Reshaping a minibinder for a Sulfolobus plasmid protein

The surface this binder covers takes in a helix face that mixes charged and nonpolar side chains, a neighbouring arginine-bearing loop, and a patch of strands rich in aromatic rings. It belongs to a conserved conjugative plasmid protein from Sulfolobus acidocaldarius.

Target sequence: MTPPTPSSSNNNIMNSILVRSEKIAKMLLRLVQGPALARELAQLINTTSNEVYPRLERYIFKGLIQKARTINRLNIYSLTEKGKQLLFLSKGSDFEEVVKKAEKKLGRNLDEEEKEVLRVFYEEKGYIEASSTESVAEKVYYKLKGKVKLYRIEQILDDLTSNHIIFGFRPNKRSLVMKAKLDRDLLH

The binder has 64 residues, with two helices joined by a loop.

Starting sequence: SNLTIKQYKMLVAGVELEMDEARADLAEPEFQSETEIIELKQELANLQIELDYFQQKLAEKQAQ

The two are predicted to dock like this:
């Protein structure tokens, strides 16, 4: 007997998971690339194995992840065929569709520099978080390898945030943006 | 089927972690779109149902 399904549609299972928990989304997407140890998944999402095991158990119970084998007393986890199929059927927008949705929301076309900034968010699965050494804008700058000047990236981020293409979090008004994400409606 | 007490405790902990994340996201409403806030609230309701189920199964197993 399985618990109630949180989503009403198979096409929305991964979107629901991705919308709510970025940690789960990262774990599942990593498992698309191949099997992993719990320690590797913990490192990926900046947590401990103790927090990863309950998350794994839940998805094992749902039949989406399996304990594939044990090597040297270390369990290796993988997606089941059911898990692979559900992730494959869960389609998001391609980048061209993200751009069209953003332009519709802005009421104008994006220039090439704006598209480059948006592409970084798209390639980062919609989420960028500042670190102790790099702001969100600096992370975009380095991923673009200097193709767009930092000052221009900051202008673009401000504009996209003002128009709710991107959502940013500041602990207070004078803080730097600690994390930023692309509007989920653009991605899905 | 017949999961162990340890397995049910782990499932309860897994649901609780997801609920904590959803509540943390709702505590930052300016970082969420209006659609996301609605989806987070619905997800918390669904997670509560899942939590109640696993807690009941755990209690039944512990009473055996």
């Amino acid at each position: 007997m399985t618990p109630p399904t949180p989503s009403s549609s198979n096409n929305n299972i991964m979107n629901s998971i991705l919308v709510r928990s970025e940690k789960i989304a990262k774990m599942l997407l990593r498992l698309v690339q191949g099997p992993a140890l719990a320690r590797e998944l913990a490192q990926l999402i900046n947590t401990t194995s103790n927090e990863v095991y309950p998350r794994l158990e839940r998805y094992i119970f749902k039949g989406l992840i399996q304990k594939a084998r044990t090597i040297n007393r270390l369990n290796i986890y993988s997606l089941t065929e059911k898990g692979k199929q559900l992730l494959f059927l869960s389609k998001g927008s391609d980048f061209e569709e993200v751009v069209k949705k953003a332009e519709k929301k802005l009421g104008r076309n994006l220039d090439e520099e704006e598209k480059e900034v948006l592409r970084v968010f798209y390639e980062e699965k919609g989420y960028i978080e500042a670190s102790s050494t790099e702001s969100v804008a600096e992370k975009v700058y380095y991923k673009l390898k200097g193709k767009v000047k930092l000052y221009r990236i900051e202008q673009i981020l401000d504009d996209l945030t003002s128009n709710h293409i991107i959502f940013g979090f500041r602990p207070n008004k004078r803080s730097l943006v600690m994390k930023a994400k692309l509007d989920r409606d653009l991605l899905h | 089927s017949n999961l162990t007490i340890k397995q049910y405790k782990m499932l309860v902990a897994g649901v609780e972690l997801e609920m904590d994340e959803a509540r943390a996201d709702l505590a930052e409403p300016e970082f969420q779109s209006e659609t996301e806030i609605i989806e987070l609230k619905q997800e918390l309701a669904n997670l509560q149902i899942e939590l109640d189920y696993f807690q009941q199964k755990l209690a039944e197993k512990q009473a055996q």

Every structure and outcome here is computed, and none is measured. Each mutant is made from the running best, initially the starting design, and compared with it. Swaps always name binder residues.

Binder E18 forms salt bridges with target R20 and R55 and rests on I24, while binder Q7 and L47 graze target E57 and R58, respectively. Which way does predicted affinity move with Q7→K/E18→Y/L47→Q?

Prediction: Sharply downward. No reliable bound arrangement emerges. Losing the salt bridges may matter, but the three swaps cannot be judged separately.

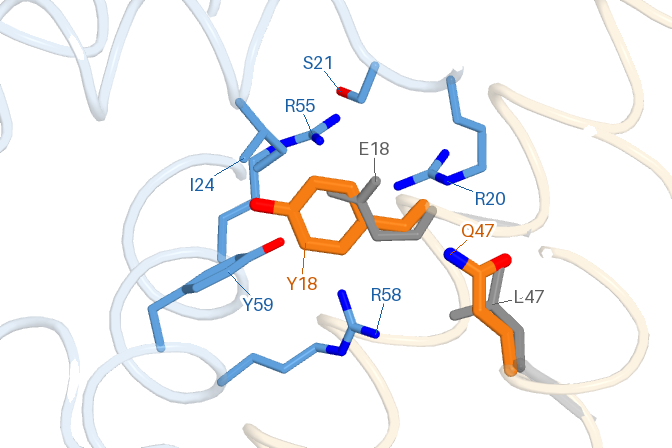
E18→Y and L47→Q near target R20, I24, R55 and R58, with old side chains gray, new ones orange and target residues blue. In every panel, a dashed line is a polar contact in that particular model; only those that persist from model to model count as bonds in the text.

L11, on the binder's first helix, lies against target E57, R58 and F61. What is the effect of L11→A on modelled binding?

Prediction: Strongly negative. The binder can no longer be placed with confidence. Alanine is probably too short to cover the ring and the carbon stems of the charged residues.

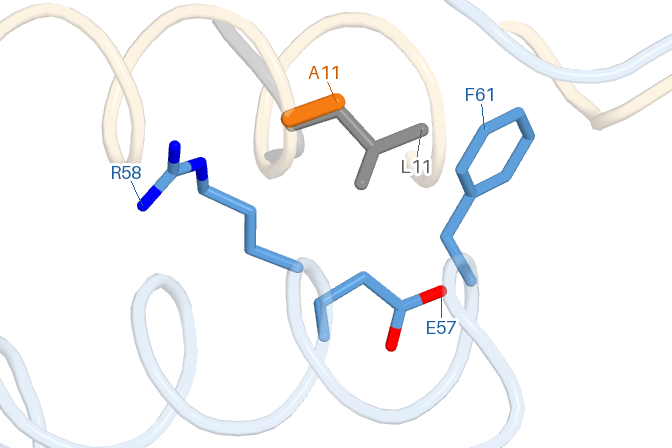
L11→A beside target E57, R58 and F61.

Further along that helix, L17 meets target E51, P54 and R55. Does L17→V compromise predicted binding relative to the running best?

Prediction: Yes, it does. Valine only brushes target E51 and R55, and binder E30 loses touch with target F169. The shorter side chain seems to lack the reach.

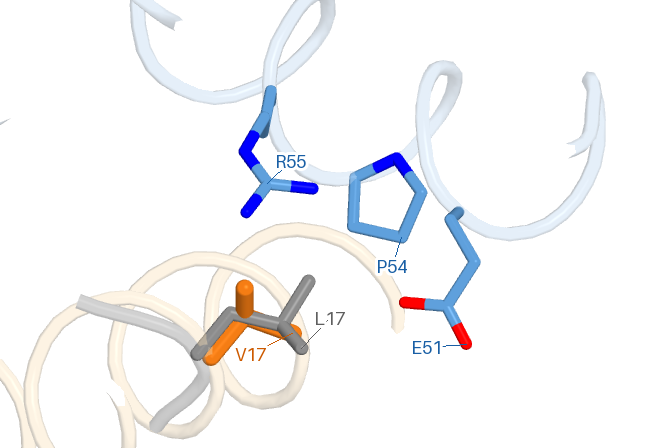
L17→V beside target E51, P54 and R55.

I49, on the binder's second helix, leans on target P4. Is the I49→K mutant expected to hold on as well as before?

Prediction: Yes, about as well. Lysine finds no lasting partner, and binder E30 leaves target F169, so both lost contacts look dispensable. The swap is not kept.

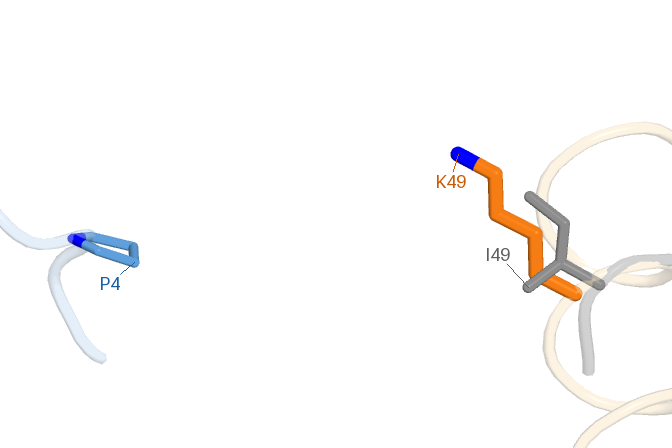
I49→K beside target P4.

F31, in the binder's connecting loop, nestles among target Y127, F167, G168, F169, K179, A180 and K181. Would you expect F31→A to help the binder engage?

Prediction: No, it should hinder engagement. Alanine just skims target F167, G168 and K181, while binder E28 loses its salt bridge to target K179 and binder E30 its contact with target F169. The ring likely anchors the loop on the strands.

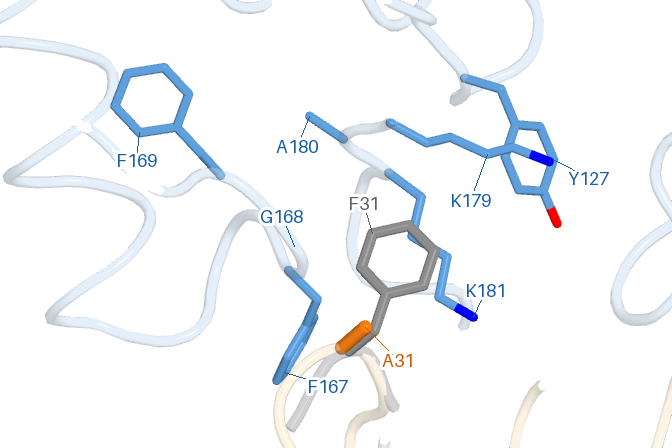
F31→A among target Y127, F167, F169 and K181.

Is F31→E, which puts a charge in place of that same ring, harmful or helpful?

Prediction: Very harmful, apparently. The complex has no dependable structure. Glutamate presumably gives up the ring's packing and adds the cost of burying a charge.

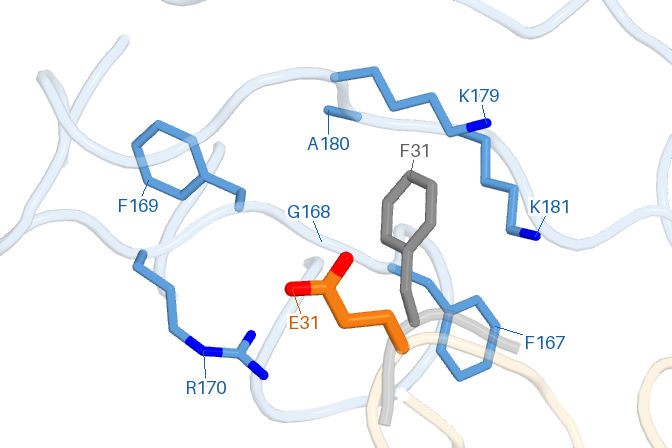
F31→E among target F167, F169, K179 and K181.

Away from F31 and the strands, binder N46 touches target P6 and hydrogen bonds to its backbone, and binder E50 pairs with target R58. Where does predicted affinity go with F31→V/N46→E/E50→D?

Prediction: Steeply downward. The binder's position becomes uncertain. Loss of the ring would fit the other F31 mutants, though either accompanying swap may contribute.

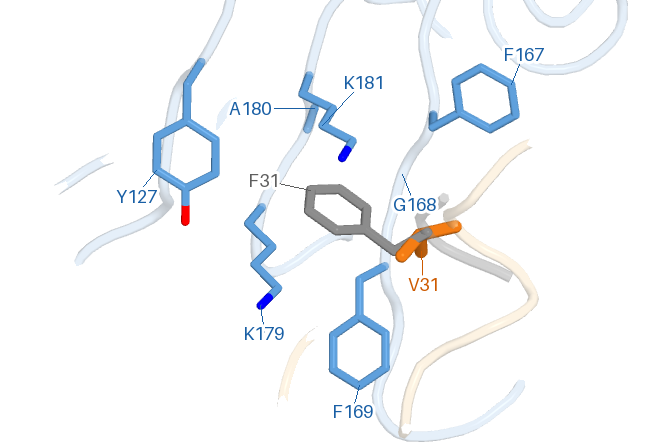
F31→V among target Y127, F167, F169 and K181.

M10, on the binder's first helix, sits against target Y53, P54 and E57. What is the effect of M10→H on computed binding?

Prediction: Positive. Histidine makes no persistent contact, but the binder shifts. Its L3 moves from target F61 to Y53 and E57, and its Q7 gains a hydrogen bond to the backbone of target N50. Binder L11 and A13 leave target F61 and P54, respectively. Removing methionine may let the helix settle more favorably. This mutant becomes the running best.

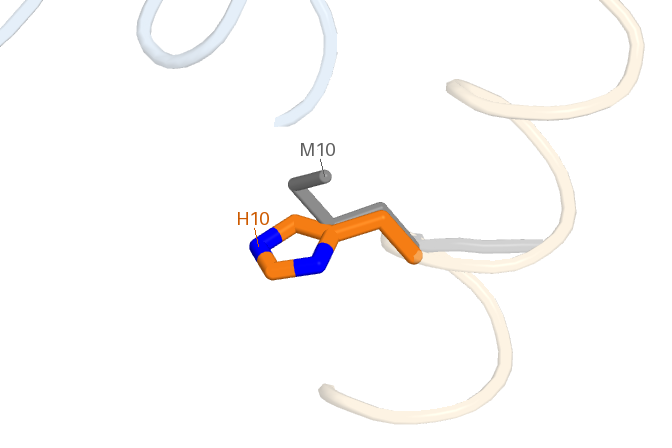
M10→H, with the old binder overlaid on the new pose.

In this arrangement, binder E18 forms its salt bridge with target R58. Does E18→D compromise predicted binding?

Prediction: No, it is an improvement, and it is carried forward. Aspartate keeps the same bridge, so the contacts do not explain the gain. Perhaps a shorter side chain costs less to hold still.

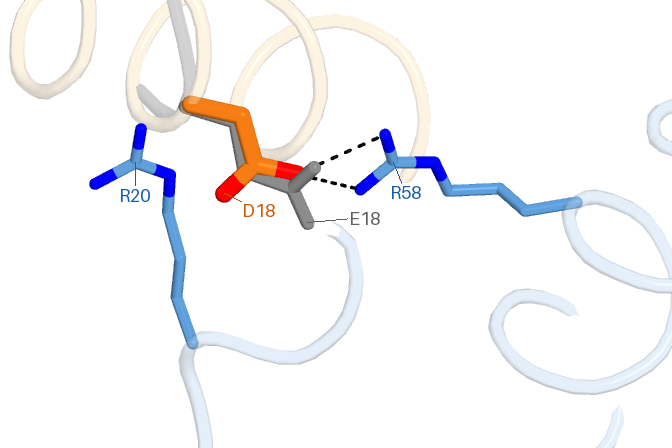
E18→D beside target R20 and R58.

L47, on the binder's second helix, lightly touches target R58 and K62. Does the L47→K mutant hold on as well in the model?

Prediction: No, far less well. It finds no convincing placement. A positive charge beside two positive target residues plausibly brings repulsion.

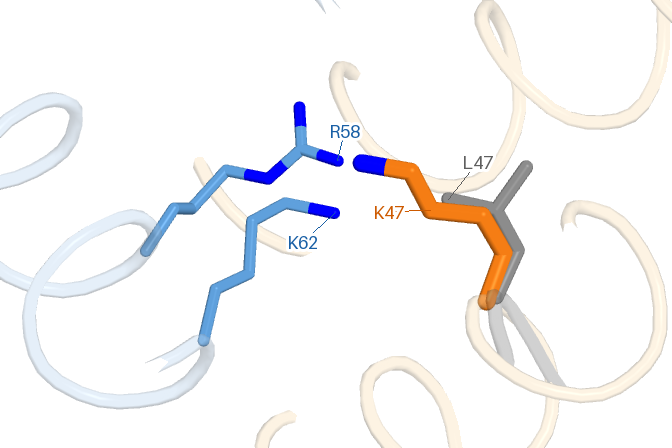
L47→K beside target R58 and K62.

V15, on the binder's first helix, presses against target R58. Would you expect V15→A to help engagement?

Prediction: No, it should hinder it greatly. Alanine scarcely reaches target R58, binder F54 loses that residue, and binder L3 parts from target Y53. In this setting, valine seems to support the surrounding packing.

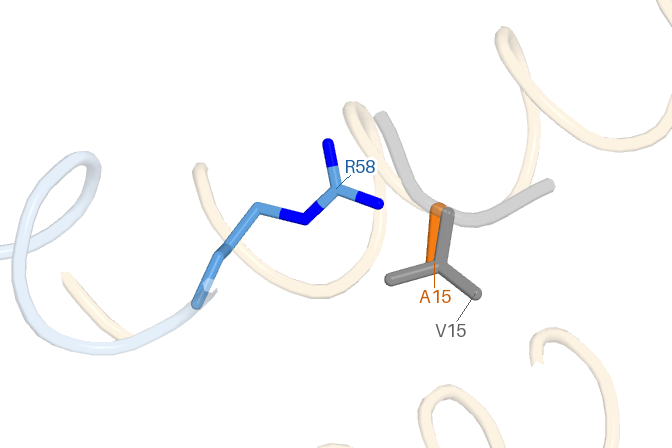
V15→A beside target R58.

F54, on the binder's second helix, covers target E57, R58 and F61. Is F54→K harmful or helpful?

Prediction: Decidedly harmful, it appears. No trustworthy complex forms in the model. Lysine lacks the ring's broad nonpolar face and may also repel target R58.

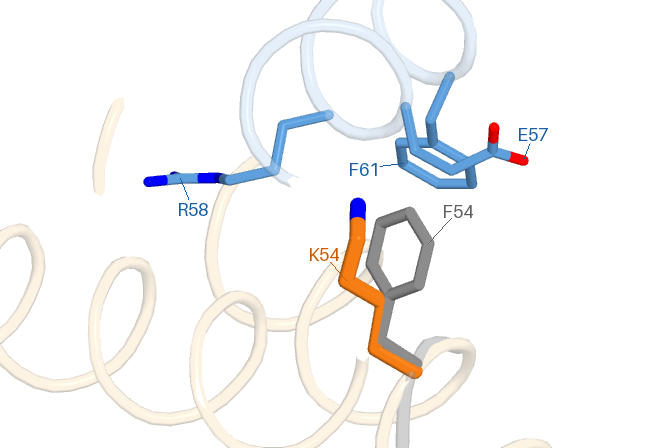
F54→K beside target E57, R58 and F61.

Binder Q7 now hydrogen bonds to the backbone of target N50 and rests on target P54. In which direction does Q7→I move predicted affinity?

Prediction: Far downward. The binding arrangement is left unresolved. Isoleucine's side chain cannot make that hydrogen bond, which may be what steadies the shifted helix.

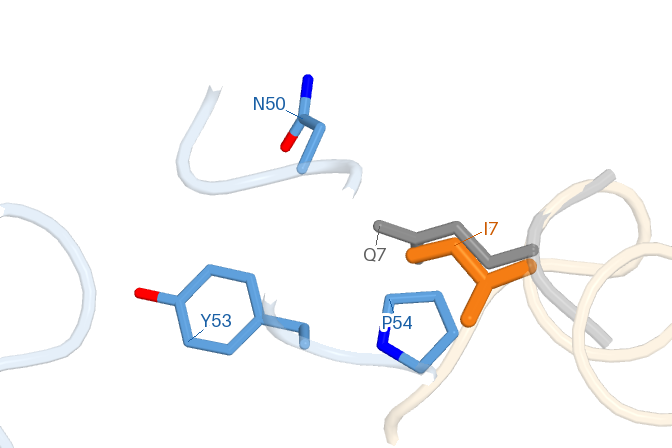
Q7→I beside target N50, Y53 and P54.

E21, on the binder's first helix, lies against target R20. What is the effect of E21→S on modelled binding?

Prediction: Neutral. Serine hydrogen bonds to target R20, and binder E39 picks up target N12. This looks like a roughly even trade, and the running best stays.

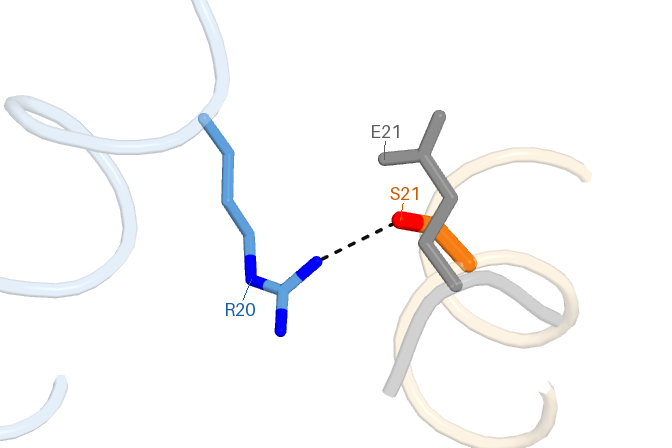
E21→S beside target R20.

Binder V15 contacts target R58, while binder E21 rests on target R20 and binder A22 only grazes it. Does V15→A/E21→S/A22→V compromise predicted binding?

Prediction: No, it is a large improvement and the new running best. Binder S21 touches target R20 and hydrogen bonds to it through both backbone and side chain, and V22 sits against the same arginine. Binder A15 hardly meets target R58. Elsewhere, binder H10 gains target P54, binder E28 and E30 gain target F169, and binder E36 loses target R184.

Alone, V15→A is very unfavorable and E21→S neutral. That suggests a role for A22→V, but it is not tried by itself, and the benefit may need the combination.

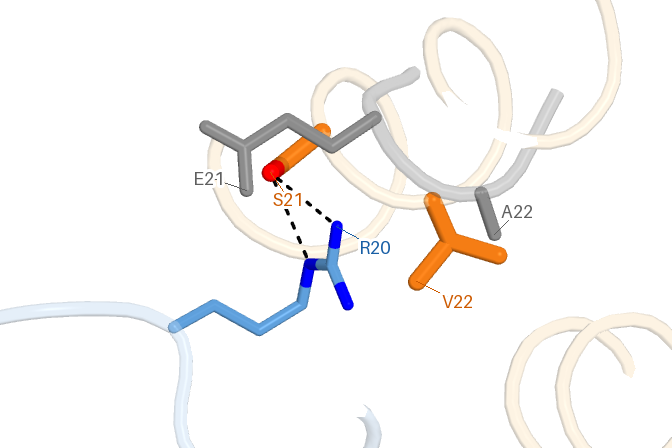
E21→S and A22→V beside target R20.

Binder Q7 engages target N50 and P54, binder L11 spans target P54, E57 and R58, and binder Y53 meets target F61. Is the Q7→G/L11→M/Y53→F mutant expected to hold on as well as before?

Prediction: No, much less well. Binder G7 and F53 have no stable partners, and the binder shifts, placing M11 over target E57, R58 and F61. Its L3 returns to target F61, and its S21 loses the hydrogen bonds to target R20. Sliding back toward the starting arrangement may be the cause, though no single swap can be blamed.

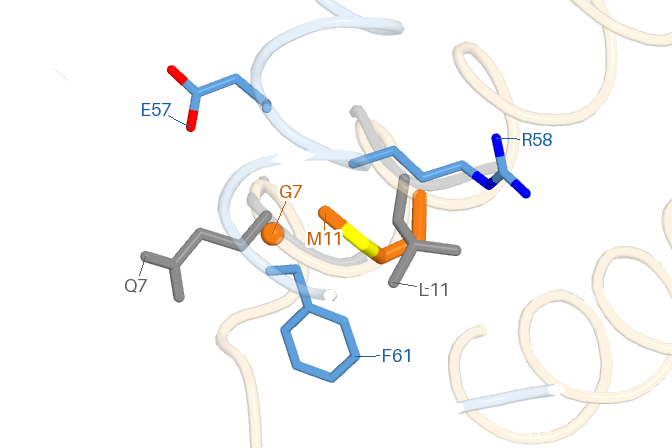
L11→M and Q7→G, shown with target E57, R58 and F61.

L3, in the binder's opening loop, tucks against target Y53 and E57. Would you expect L3→K to help engagement?

Prediction: No, it should hinder it severely. Lysine keeps no regular contact and the binder shifts. Its Q7 loses target N50 and P54, while its L11 and A13 regain target F61 and P54. Leucine probably helps pin this end in place.

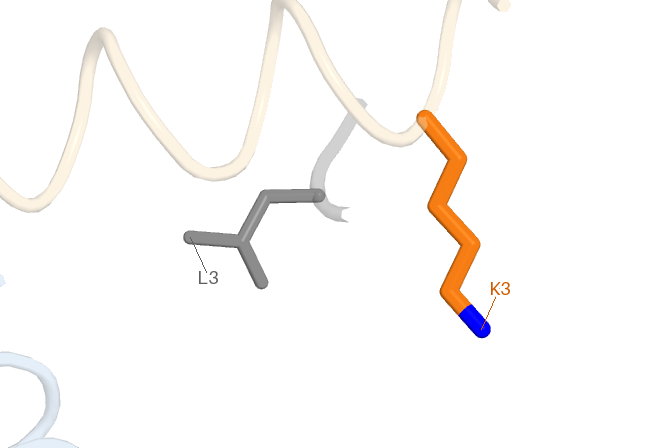
L3→K, with the old binder overlaid on the new pose.

The best design overall carries M10→H/V15→A/E18→D/E21→S/A22→V. It is predicted to bind far better than the start, with a confidently modelled interface.

Final sequence: SNLTIKQYKHLVAGAELDMDSVRADLAEPEFQSETEIIELKQELANLQIELDYFQQKLAEKQAQ

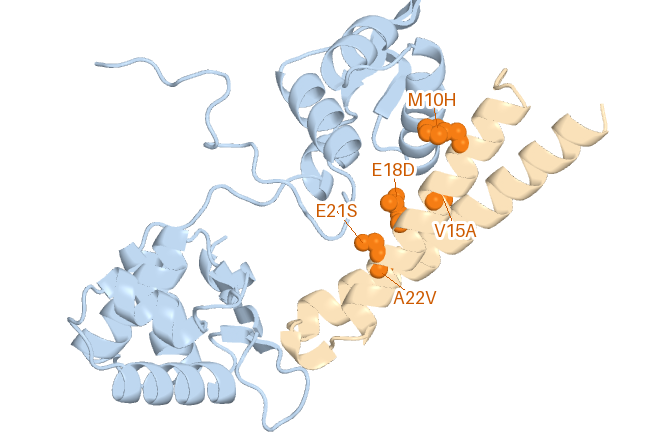
The final complex, with the target pale blue, the binder pale orange and side chains that differ from the start as orange spheres.

Against this target, the predictions favor an aromatic ring at binder position 31 for the strands around target F167 and F169. Along the target helix, they favor nonpolar bulk at binder L3, L11 and F54, a hydrogen-bonding glutamine at 7, histidine over methionine at 10, and aspartate at 18 to pair with target R58. Around target R20, they favor a small polar serine at binder position 21 together with a nonpolar valine at 22, the only setting tried in which alanine at 15 does well.

They argue against shrinking binder L11 or F31, or L17 in the starting arrangement. They also disfavor isoleucine at binder position 7, glutamate at 31, and lysine at 3, 47 or 54, where it would replace nonpolar packing or face the target's own positive charges.